# An antibody Fv against a 2Fe-2S ferredoxin-type protein

The target was a 2Fe-2S ferredoxin-type domain-containing protein from Bdellovibrionota, or possibly one domain of it. Its site comprised a helix with an exposed leucine and isoleucine, flanked by basic loop residues and a cysteine-rich loop.

Target sequence: MPSVSISLNPDKPEEIQELEVELNQTIFDECEQKGIKLPHGCLAGSCGSCRIEVIEGSELLKPPSLIEQNTIDALKEEMIERYGEEFITGKEIRLSCRTRLINDGNVSFRPIK

Starting Fv: VH: QVQLVQSGAEVKKPGSSVKVSCKASGGTISEDLISWVRQAPGQGLEWMGWILPMIRLTNYAQKFQGRVIITADESSNTAYMELNSLKSEDTAVYYCAKMRDDDDDDPDDDGGDVLDIWGQGTMVTVSS VL: DIVLTQTPLSLPVSLGDQASISCRSSQSLLYYGGYNYLHWYLQKPGQSPKLLIYKASNRYSGVPDRFSGSGSGTDFTLKISRVEAEDLGVYFCSQQVKDLRATFGAGTKLELK

Predicted complex (target, then binder):
């Protein structure tokens, strides 16, 4: 049974929302359709609303497309410049608006503001 | 079937600016990369820059940095390229082109991860 | 930037001839997913470029099977098995993978003898 586990509040990491999802749908769309509102917003022309950190289950996800990978790389450079390289070290960054769960199992993630 | 339709030909004086539009039909530009490429008479293709409309991220060729502004209006499904401080060597046909994600799981999918749909081109002539 | 070098720049042919065009890249185009991100376009007089071959060897929808692409890494070839009048024009190789920044070969003009 494909599902996601979401840590929406960084101040309360123990608050996890679980959601059954359909395969081959974007994580963002499945969350919106099922009443989970991911943080979103656009600041200074660079909208980070889709940014998520994948915590577990990366192997269940469709690999990034060429467009997603280049976008992730650009966003990482911006985050390193703003917050330092340590901020993104060891993190798997994806875009929820482009990321699809393609295998049965659970993926856990949290949004990056 | 996605199509990109560009604004009409323009004649400009040196030192002025031009803004070319690129409107999509048959699909949205929101999730696609929109690239601008120009071609001077008798010359090859020269990439100018791109935009990812959904996140408003842009990337410009160094040659045009400071002179080019690429924007998108998702509500009108239109991308724009503005080139400032025009010179006679900016006389060219200007193209928009789009790239979409590849769908590896669809054997009938073709043309992902490449600029597969191009506008018809917009001739910009810079002369006094 | 990745430089693409096409040879020849002019290719005179008779209809029915075989034609072969080479594109050499300054860097390997073997990237994500194990694909070679080298594409071929045909531009006829007064028209925009039209995609023929993408990712080295895949024919785009509607492209006749007399067109074939091959190669990997840095060396790529486009072949036309039997040139027809509609094939005349300028052929460009292109890559669009590194930072999604496009570069193009100088073009090969396929023209009647």
């Amino acid at each position: 049974m494909p599902s996601v586990s979401i840590s929406l509040n960084p101040d309360k990491p123990e608050e996890i929302q679980e959601l059954e999802v359909e395969l081959n749908q974007t994580i963002f769309d499945e969350c919106e359709q099922k009443g989970i509102k991911l943080p979103h917003g656009c600041l200074a022309g660079s909208c980070g609303s889709c940014r998520i950190e994948v915590i577990e289950g990366s192997e269940l996800l469709k690999p990034p497309s060429l467009i997603e990978q280049n976008t992730i790389d650009a966003l990482k450079e911006e985050m390193i410049e703003r917050y330092g390289e340590e901020f993104i070290t060891g993190k798997e960054i994806r875009l929820s608006c482009r990321t699809r769960l393609i295998n049965d199992g659970n993926v856990s993630f949290r949004p990056i503001k | 079937q996605v199509q990109l339709v560009q604004s009409g030909a323009e004649v400009k004086k040196p030192g002025s600016s031009v803004k070319v539009s690129c409107k999509a039909s048959g699909g949205t530009i929101s999730e696609d990369l929109i690239s601008w490429v120009r071609q001077a008479p008798g010359q090859g293709l020269e990439w100018m820059g791109w935009i990812l409309p959904m996140i408003r991220l842009t990337n410009y060729a160094q040659k045009f940095q400071g002179r080019v502004i690429i924007t998108a209006d998702e509500s009108s499904n239109t991308a724009y390229m503005e080139l400032n401080s025009l010179k006679s060597e900016d006389t060219a046909v200007y193209y928009c082109a789009k790239m979409r994600d590849d769908d590896d799981d669809d054997p009938d999918d073709d043309g992902g991860d490449v600029l597969d749909i191009w506008g018809q081109g917009t001739m910009v002539t810079v002369s006094s | 930037d990745i430089v693409l070098t096409q040879t020849p720049l002019s290719l005179p042919v008779s209809l029915g001839d075989q034609a072969s065009i080479s594109c050499r890249s300054s860097q390997s185009l073997l990237y994500y997913g194990g694909y070679n991100y080298l594409h071929w376009y045909l531009q006829k007089p007064g028209q925009s470029p039209k995609l023929l071959i993408y990712k080295a060897s895949n024919r785009y929808s509607g492209v006749p099977d007399r067109f074939s692409g091959s190669g990997s890494g840095t060396d790529f070839t486009l072949k036309i098995s039997r040139v027809e009048a509609e094939d005349l024009g300028v052929y460009f190789c292109s890559q669009q993978v590194k930072d999604l920044r496009a570069t193009f070969g100088a073009g090969t003009k396929l023209e009647l003898k």

Binder residues are marked HC (heavy chain) or LC (light chain) and numbered sequentially along each chain; unmarked residues are the target's. All structures and outcomes were computed, not measured, and real binding may differ.

At the start, LC Tyr37, LC Val97, LC Leu100 and HC Asp113 surrounded Leu66, while HC Leu52 and HC Met99 covered Ile67. HC Asp101 and HC Asp103 formed salt bridges with Arg98 and Lys62, respectively.

## The light chain against the helix

Round 1 put leucine in place of LC Tyr32 and phenylalanine in place of LC Leu100. Versus the parent sequence, meaning the best design so far, this was predicted to bind far worse. The tyrosine had rested on Gln69, and the leucine on Leu66 and Asn70. The variant could not be placed reliably, so neither mutation could be singled out.

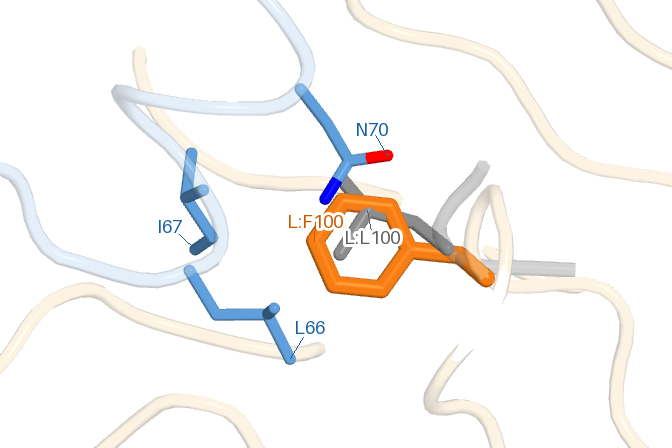
Phenylalanine (orange) in place of LC Leu100 (gray), with target Leu66, Ile67 and Asn70 in blue. Only one of the repeated predictions is pictured each time, with dashes for its possible hydrogen bonds; the text follows the consensus of the predictions, so the two can differ.

Round 2 tried tryptophan in place of LC Tyr37 and aspartate in place of LC Leu100. Predicted affinity was severely compromised. Both original residues had lain against Leu66. A larger ring and a charge might together suit that hydrophobic spot poorly, but no dependable structure emerged to check this.

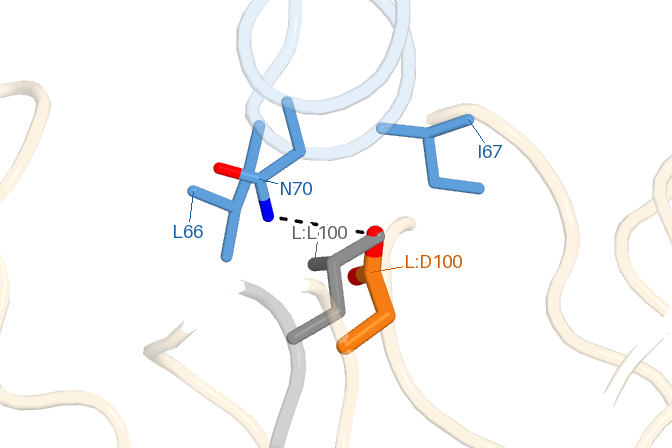
Aspartate in place of LC Leu100, with target Leu66, Ile67 and Asn70.

## CDR-H3 and the basic loops

Round 3 combined aspartate in place of HC Glu31, glycine in place of HC Arg56, leucine in place of HC Met99 and asparagine in place of HC Asp103. Binding was expected to be weaker than the parent's. HC Asn103 traded the Lys62 salt bridge for a hydrogen bond to the Arg98 backbone, while HC residue 31 lost its backbone hydrogen bond with Arg98. The new leucine still covered Ile67, and the glycine gave up only a faint touch on Cys42. The lost polar contacts may have outweighed the new one.

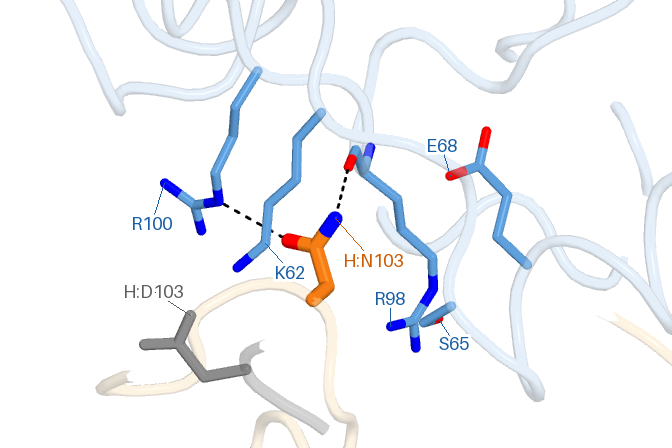
Asparagine in place of HC Asp103, with target Lys62, Arg98 and Arg100 and the parent overlaid on the new pose.

Round 4 paired asparagine in place of HC Asp103 with glutamate in place of LC Gln96. Relative to the parent, modelled complex formation seemed essentially unaffected. The asparagine exchanged the salt bridge for a backbone hydrogen bond with Arg100, and LC residue 96 still only grazed Leu66. HC Asp113 gained a hydrogen bond to the Leu66 backbone while CDR-L3 lost two with Asn70, so gains and losses may have cancelled.

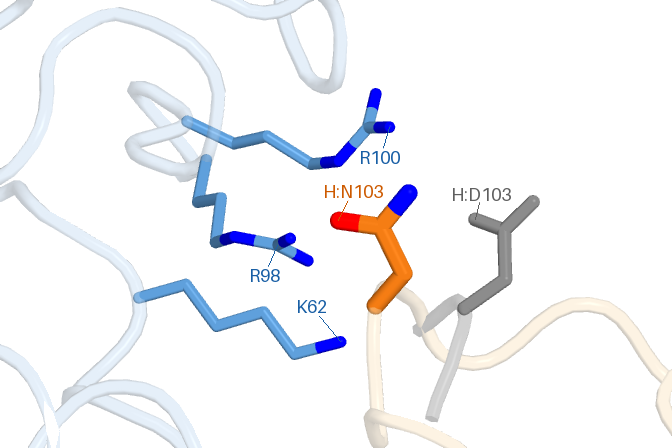
Asparagine in place of HC Asp103, with target Lys62, Arg98 and Arg100 and the parent superposed on the new pose.

## The helix face and its margins

Round 5 introduced isoleucine in place of HC Leu52, asparagine in place of HC Asp105, serine in place of LC Tyr37 and aspartate in place of LC Leu100. Afterwards, computed affinity was about the same. The Fv shifted: the isoleucine reached Asn70 as well as Ile67, the aspartate lay against Leu66, and the serine and asparagine made no lasting contact. HC Leu33 now covered Leu66 and Ile67, perhaps offsetting lost packing. The aspartate from round 2 was thus tolerable in different company.

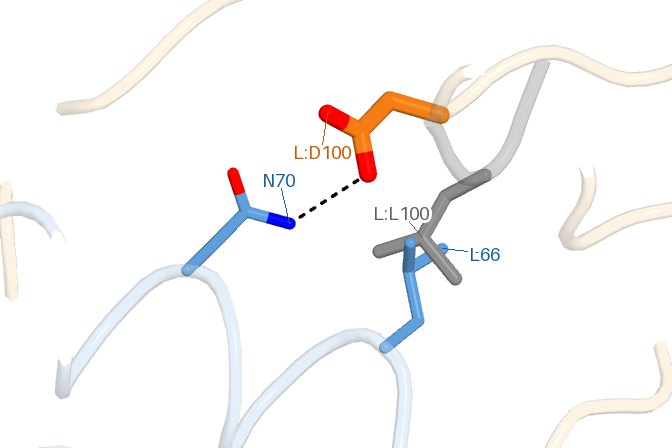
Aspartate in place of LC Leu100, with target Leu66 and Asn70 and the parent overlaid on the new pose.

Round 6 put tryptophan in place of LC Tyr32 and phenylalanine in place of LC Leu100. This was predicted to bind much worse than the parent. No trustworthy pose showed what became of the packing on Gln69, Leu66 and Asn70. The phenylalanine, shared with round 1, may have crowded the helix, although it was never tested alone.

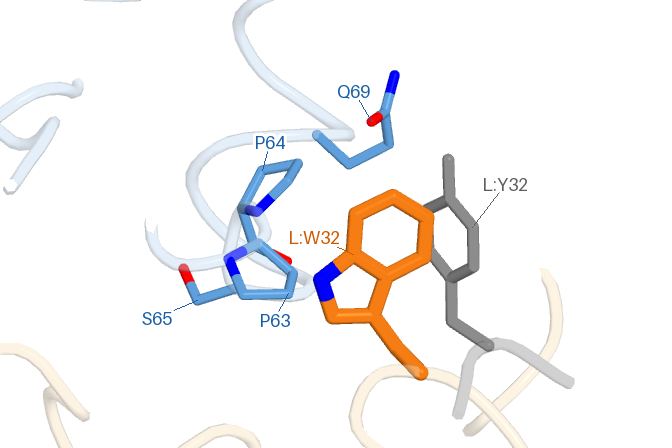
Tryptophan in place of LC Tyr32, with target Pro63, Pro64, Ser65 and Gln69.

Round 7 used isoleucine in place of LC Val97 and leucine in place of LC Asp99. Predicted affinity was largely unaltered. Both kept their backbone hydrogen bonds with Asn70, a kind of bond that can survive side-chain changes. The leucine added packing on Asp73 and Ala74, but the isoleucine lost valine's contact with Leu66, possibly an even trade.

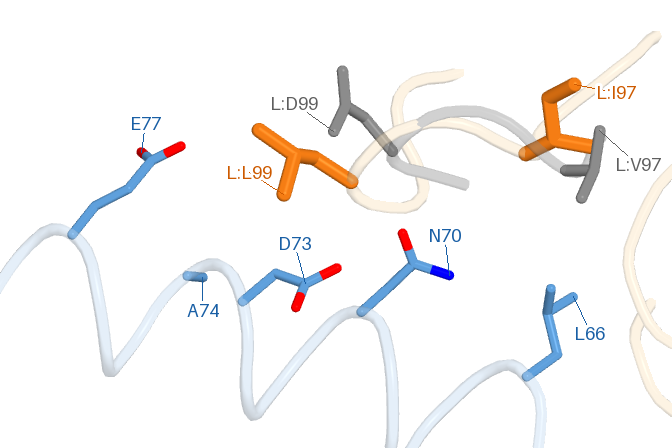
Leucine in place of LC Asp99 and isoleucine in place of LC Val97, with target Leu66, Asn70, Asp73 and Ala74.

Round 8 brought asparagine in place of HC Asp103, arginine in place of LC Tyr37, phenylalanine in place of LC Val97 and isoleucine in place of LC Asp99. Expected binding was far weaker than the parent's. The original residues had engaged Lys62, Leu66 and Asn70, and the new arrangement was uncertain. Adding both charge and bulk around Leu66 was a plausible cause.

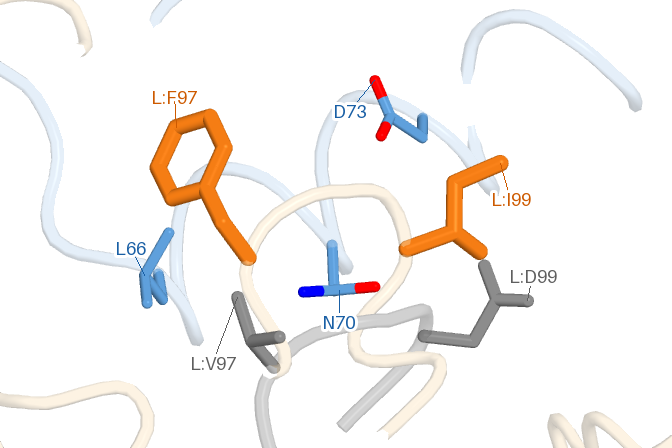
Phenylalanine in place of LC Val97 and isoleucine in place of LC Asp99, with target Leu66, Asn70 and Asp73.

## The heavy-chain loops and neighbouring light-chain contacts

Round 9 tested isoleucine in place of HC Met54 and asparagine in place of LC Asp99. In the model, the pair seemed to disfavor complex formation relative to the parent. The isoleucine still met Cys97 and the asparagine kept the backbone bond with Asn70, so the contacts did not explain the decline.

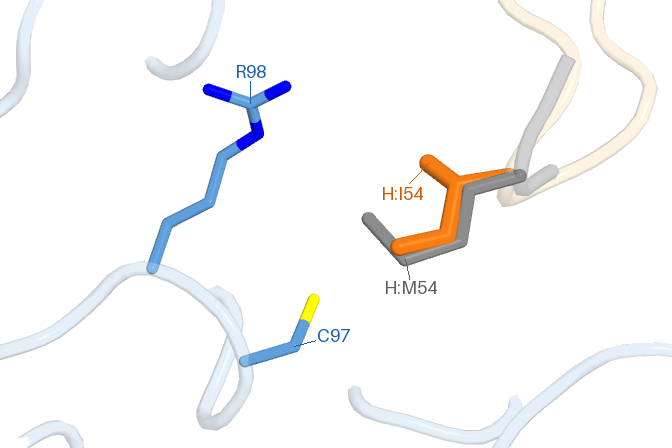
Isoleucine in place of HC Met54, with target Cys97 and Arg98.

Round 10 put aspartate in place of HC Glu31, lysine in place of HC Arg100, tyrosine in place of HC Asp103 and serine in place of HC Asp113. After these mutations, predicted affinity was far lower. The three original acids had contacted Arg98, Lys62 and Leu66, while the arginine had only brushed Ile67. Removing two negative charges near a basic surface may have hurt, though the variant's pose was too uncertain to say.

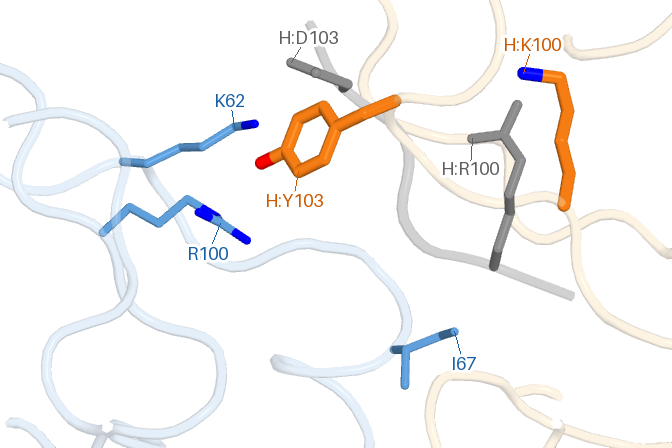
Tyrosine in place of HC Asp103 and lysine in place of HC Arg100, laid onto the parent's pose, with target Lys62, Ile67 and Arg100.

Round 11 tried tyrosine in place of HC Leu57 and glycine in place of LC Leu100. Versus the parent, it was predicted to bind worse. HC Leu57 had scarcely reached Ala74, whereas LC Leu100 had sat on Leu66 and Asn70. Losing the latter side chain was a reasonable suspect, but no reliable pose confirmed it.

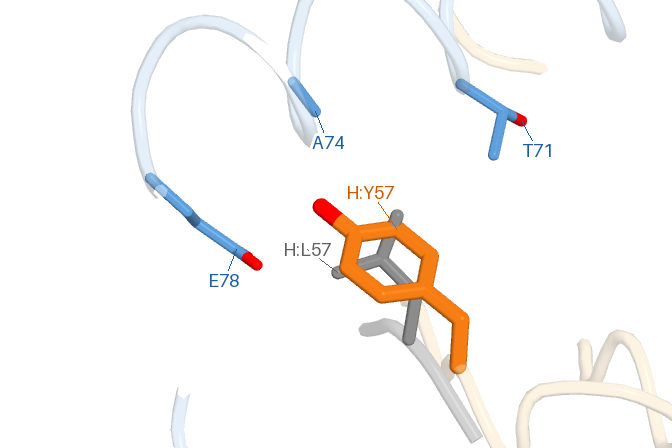
Tyrosine in place of HC Leu57, with target Thr71, Ala74 and Glu78.

Round 12 combined lysine in place of HC Leu57 with asparagine in place of HC Asp103. Predicted affinity improved, and this became the parent sequence. In a shifted pose, the lysine hydrogen-bonded to Asn70. The asparagine left Lys62 to lie against Arg98, making backbone hydrogen bonds there and another bond to Arg100. An amide both donates and accepts hydrogen bonds, which probably suited this loop. HC Glu31 gained a salt bridge with Arg98, although HC Leu52 and HC Met99 left Ile67. Since the same asparagine had brought no net gain in rounds 3, 4 and 8, any benefit apparently depended on its partners.

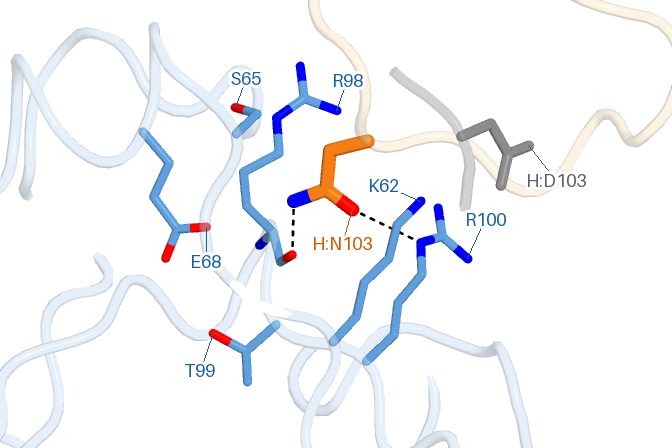
Asparagine in place of HC Asp103, with target Lys62, Arg98, Thr99 and Arg100 and the earlier binder overlaid on the new pose.

Round 13 introduced threonine in place of HC Asp104 and leucine in place of LC Val97. Binding was expected to be stronger than the parent's, and both were carried forward. The aspartate had only skimmed Lys62 and Arg100, whereas the threonine made a backbone hydrogen bond with Arg100. The leucine loosened its position's hold on Leu66, and the HC Glu31 salt bridge lapsed. However, HC Pro107 reached Asn24, LC Tyr31 bonded to the Pro64 backbone, and LC Tyr32 exchanged Gln69 for Pro63. Part of the gain may therefore have come from loops resettling.

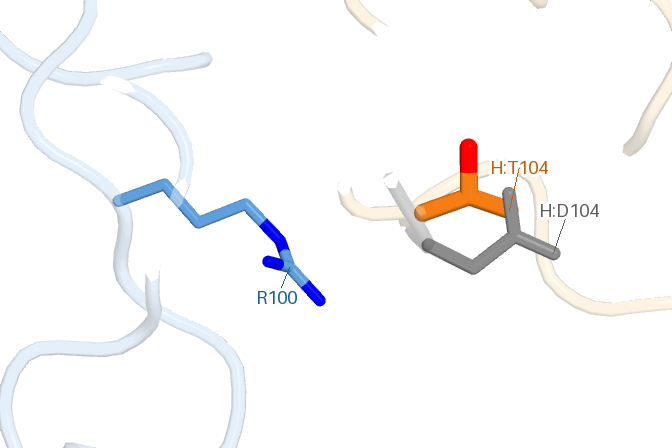
Threonine in place of HC Asp104, with target Arg100.

## CDR-H2, the cysteine-rich loop and the rim

Round 14 put isoleucine in place of HC Met54, glycine in place of HC Arg56, lysine in place of LC Tyr32 and glutamate in place of LC Gln96. Relative to the parent, the set was predicted to favor complex formation, and all four were kept. The lysine preserved packing on Pro63 and Pro64 and added a hydrogen bond to Gln69, as suits a long aliphatic chain with a polar tip. The isoleucine kept Ala44 but lost Cys42, while the other two positions still made little or no contact. HC Glu31 regained its salt bridge and HC Leu52 returned to Ile67. No single mutation could be credited.

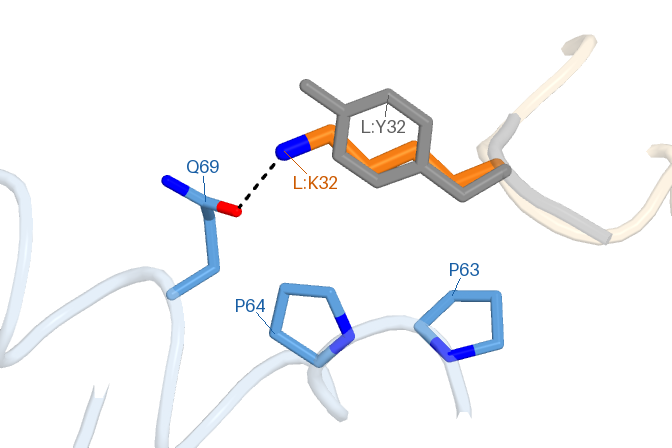
Lysine in place of LC Tyr32, with target Pro63, Pro64 and Gln69.

Round 15 tested phenylalanine in place of HC Ile54 and asparagine in place of HC Asp113. Afterwards, computed affinity was much lower. The pose moved, with the ring on Ser46 instead of Ala44. The asparagine still touched Leu66 but lost the bond to its backbone and the contact with Ser65. The HC Glu31 salt bridge also went, as did packing by HC Leu52 on Ile67 and HC Ile55 on Cys47. Either mutation could have unseated the Fv.

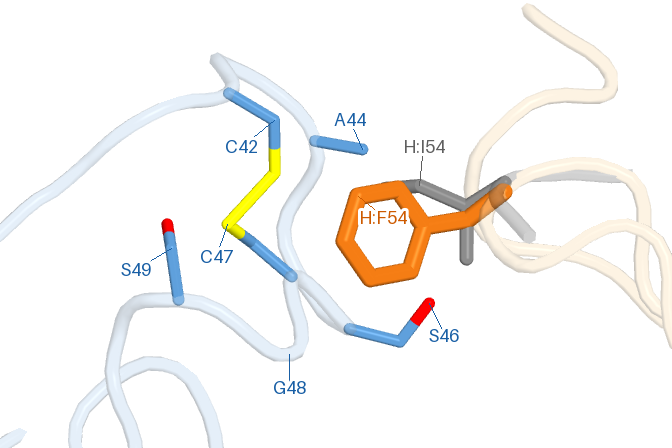
Phenylalanine in place of HC Ile54, with target Cys42, Ala44, Ser46 and Cys47 and the parent overlaid on the new pose.

Round 16 used leucine in place of HC Ile54 and aspartate in place of HC Thr104. This was predicted to bind worse than the parent. The leucine only grazed Cys42 and Ala44, and the aspartate kept the backbone bond with Arg100 but lost the one threonine had by then formed with Lys62. Their neighbours HC Ile55 and HC Asn103 lost packing on Cys47 and Arg100, respectively, suggesting that both loops had loosened.

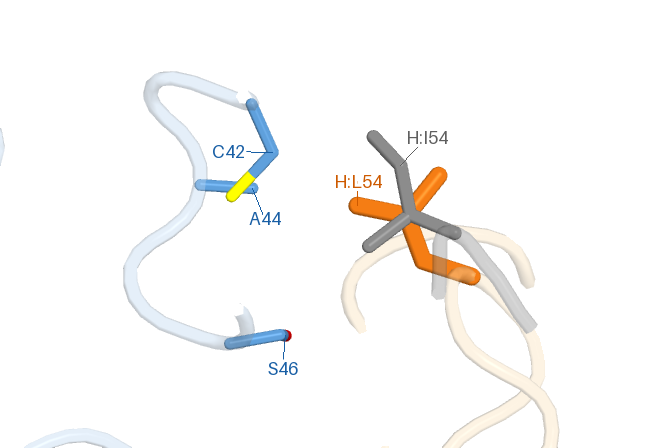
Leucine in place of HC Ile54, with target Cys42, Ala44 and Ser46.

## The whole interface

The best design came from round 14. It had a confidently modelled interface and was predicted to bind far better than the starting Fv.

Final Fv: VH: QVQLVQSGAEVKKPGSSVKVSCKASGGTISEDLISWVRQAPGQGLEWMGWILPIIGKTNYAQKFQGRVIITADESSNTAYMELNSLKSEDTAVYYCAKMRDDNTDDPDDDGGDVLDIWGQGTMVTVSS VL: DIVLTQTPLSLPVSLGDQASISCRSSQSLLYKGGYNYLHWYLQKPGQSPKLLIYKASNRYSGVPDRFSGSGSGTDFTLKISRVEAEDLGVYFCSQELKDLRATFGAGTKLELK

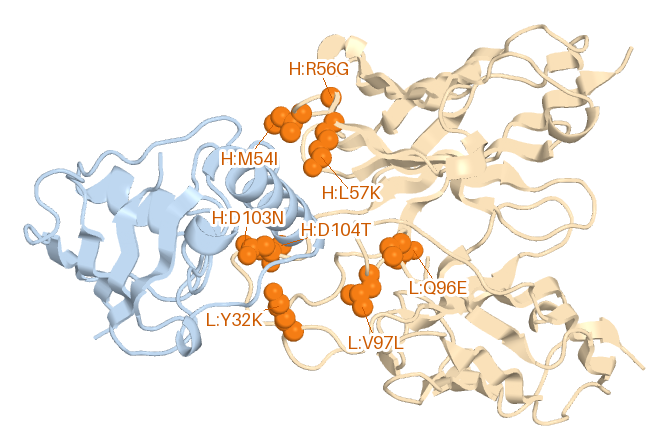
The final complex, with the target pale blue, the binder pale orange and side chains that differ from the start as orange spheres.

The predictions favored hydrophobic cover for Leu66 and Ile67, supplied by LC Tyr31, LC Tyr37, LC Leu100 and HC Leu52, with HC Asp113 bonding to the Leu66 backbone. Along the helix they favored long hydrogen-bond donors: LC Lys32 for Gln69 and HC Lys57 for Asn70. The basic loops suited a mixture, with acidic HC Glu31 and HC Asp101 pairing with Arg98, and neutral HC Asn103 and HC Thr104 bonding to Arg100. At the cysteine-rich loop, the branched aliphatic HC Ile54 and HC Ile55 fitted Ala44, Ser46 and Cys47.

The predictions disfavored variants with phenylalanine at HC 54, LC 97 or LC 100, glycine at LC 100, tryptophan or arginine at LC 37, or a replacement for HC Asp113. Every round changed several residues, so these preferences applied to combinations and may not hold for each mutation alone.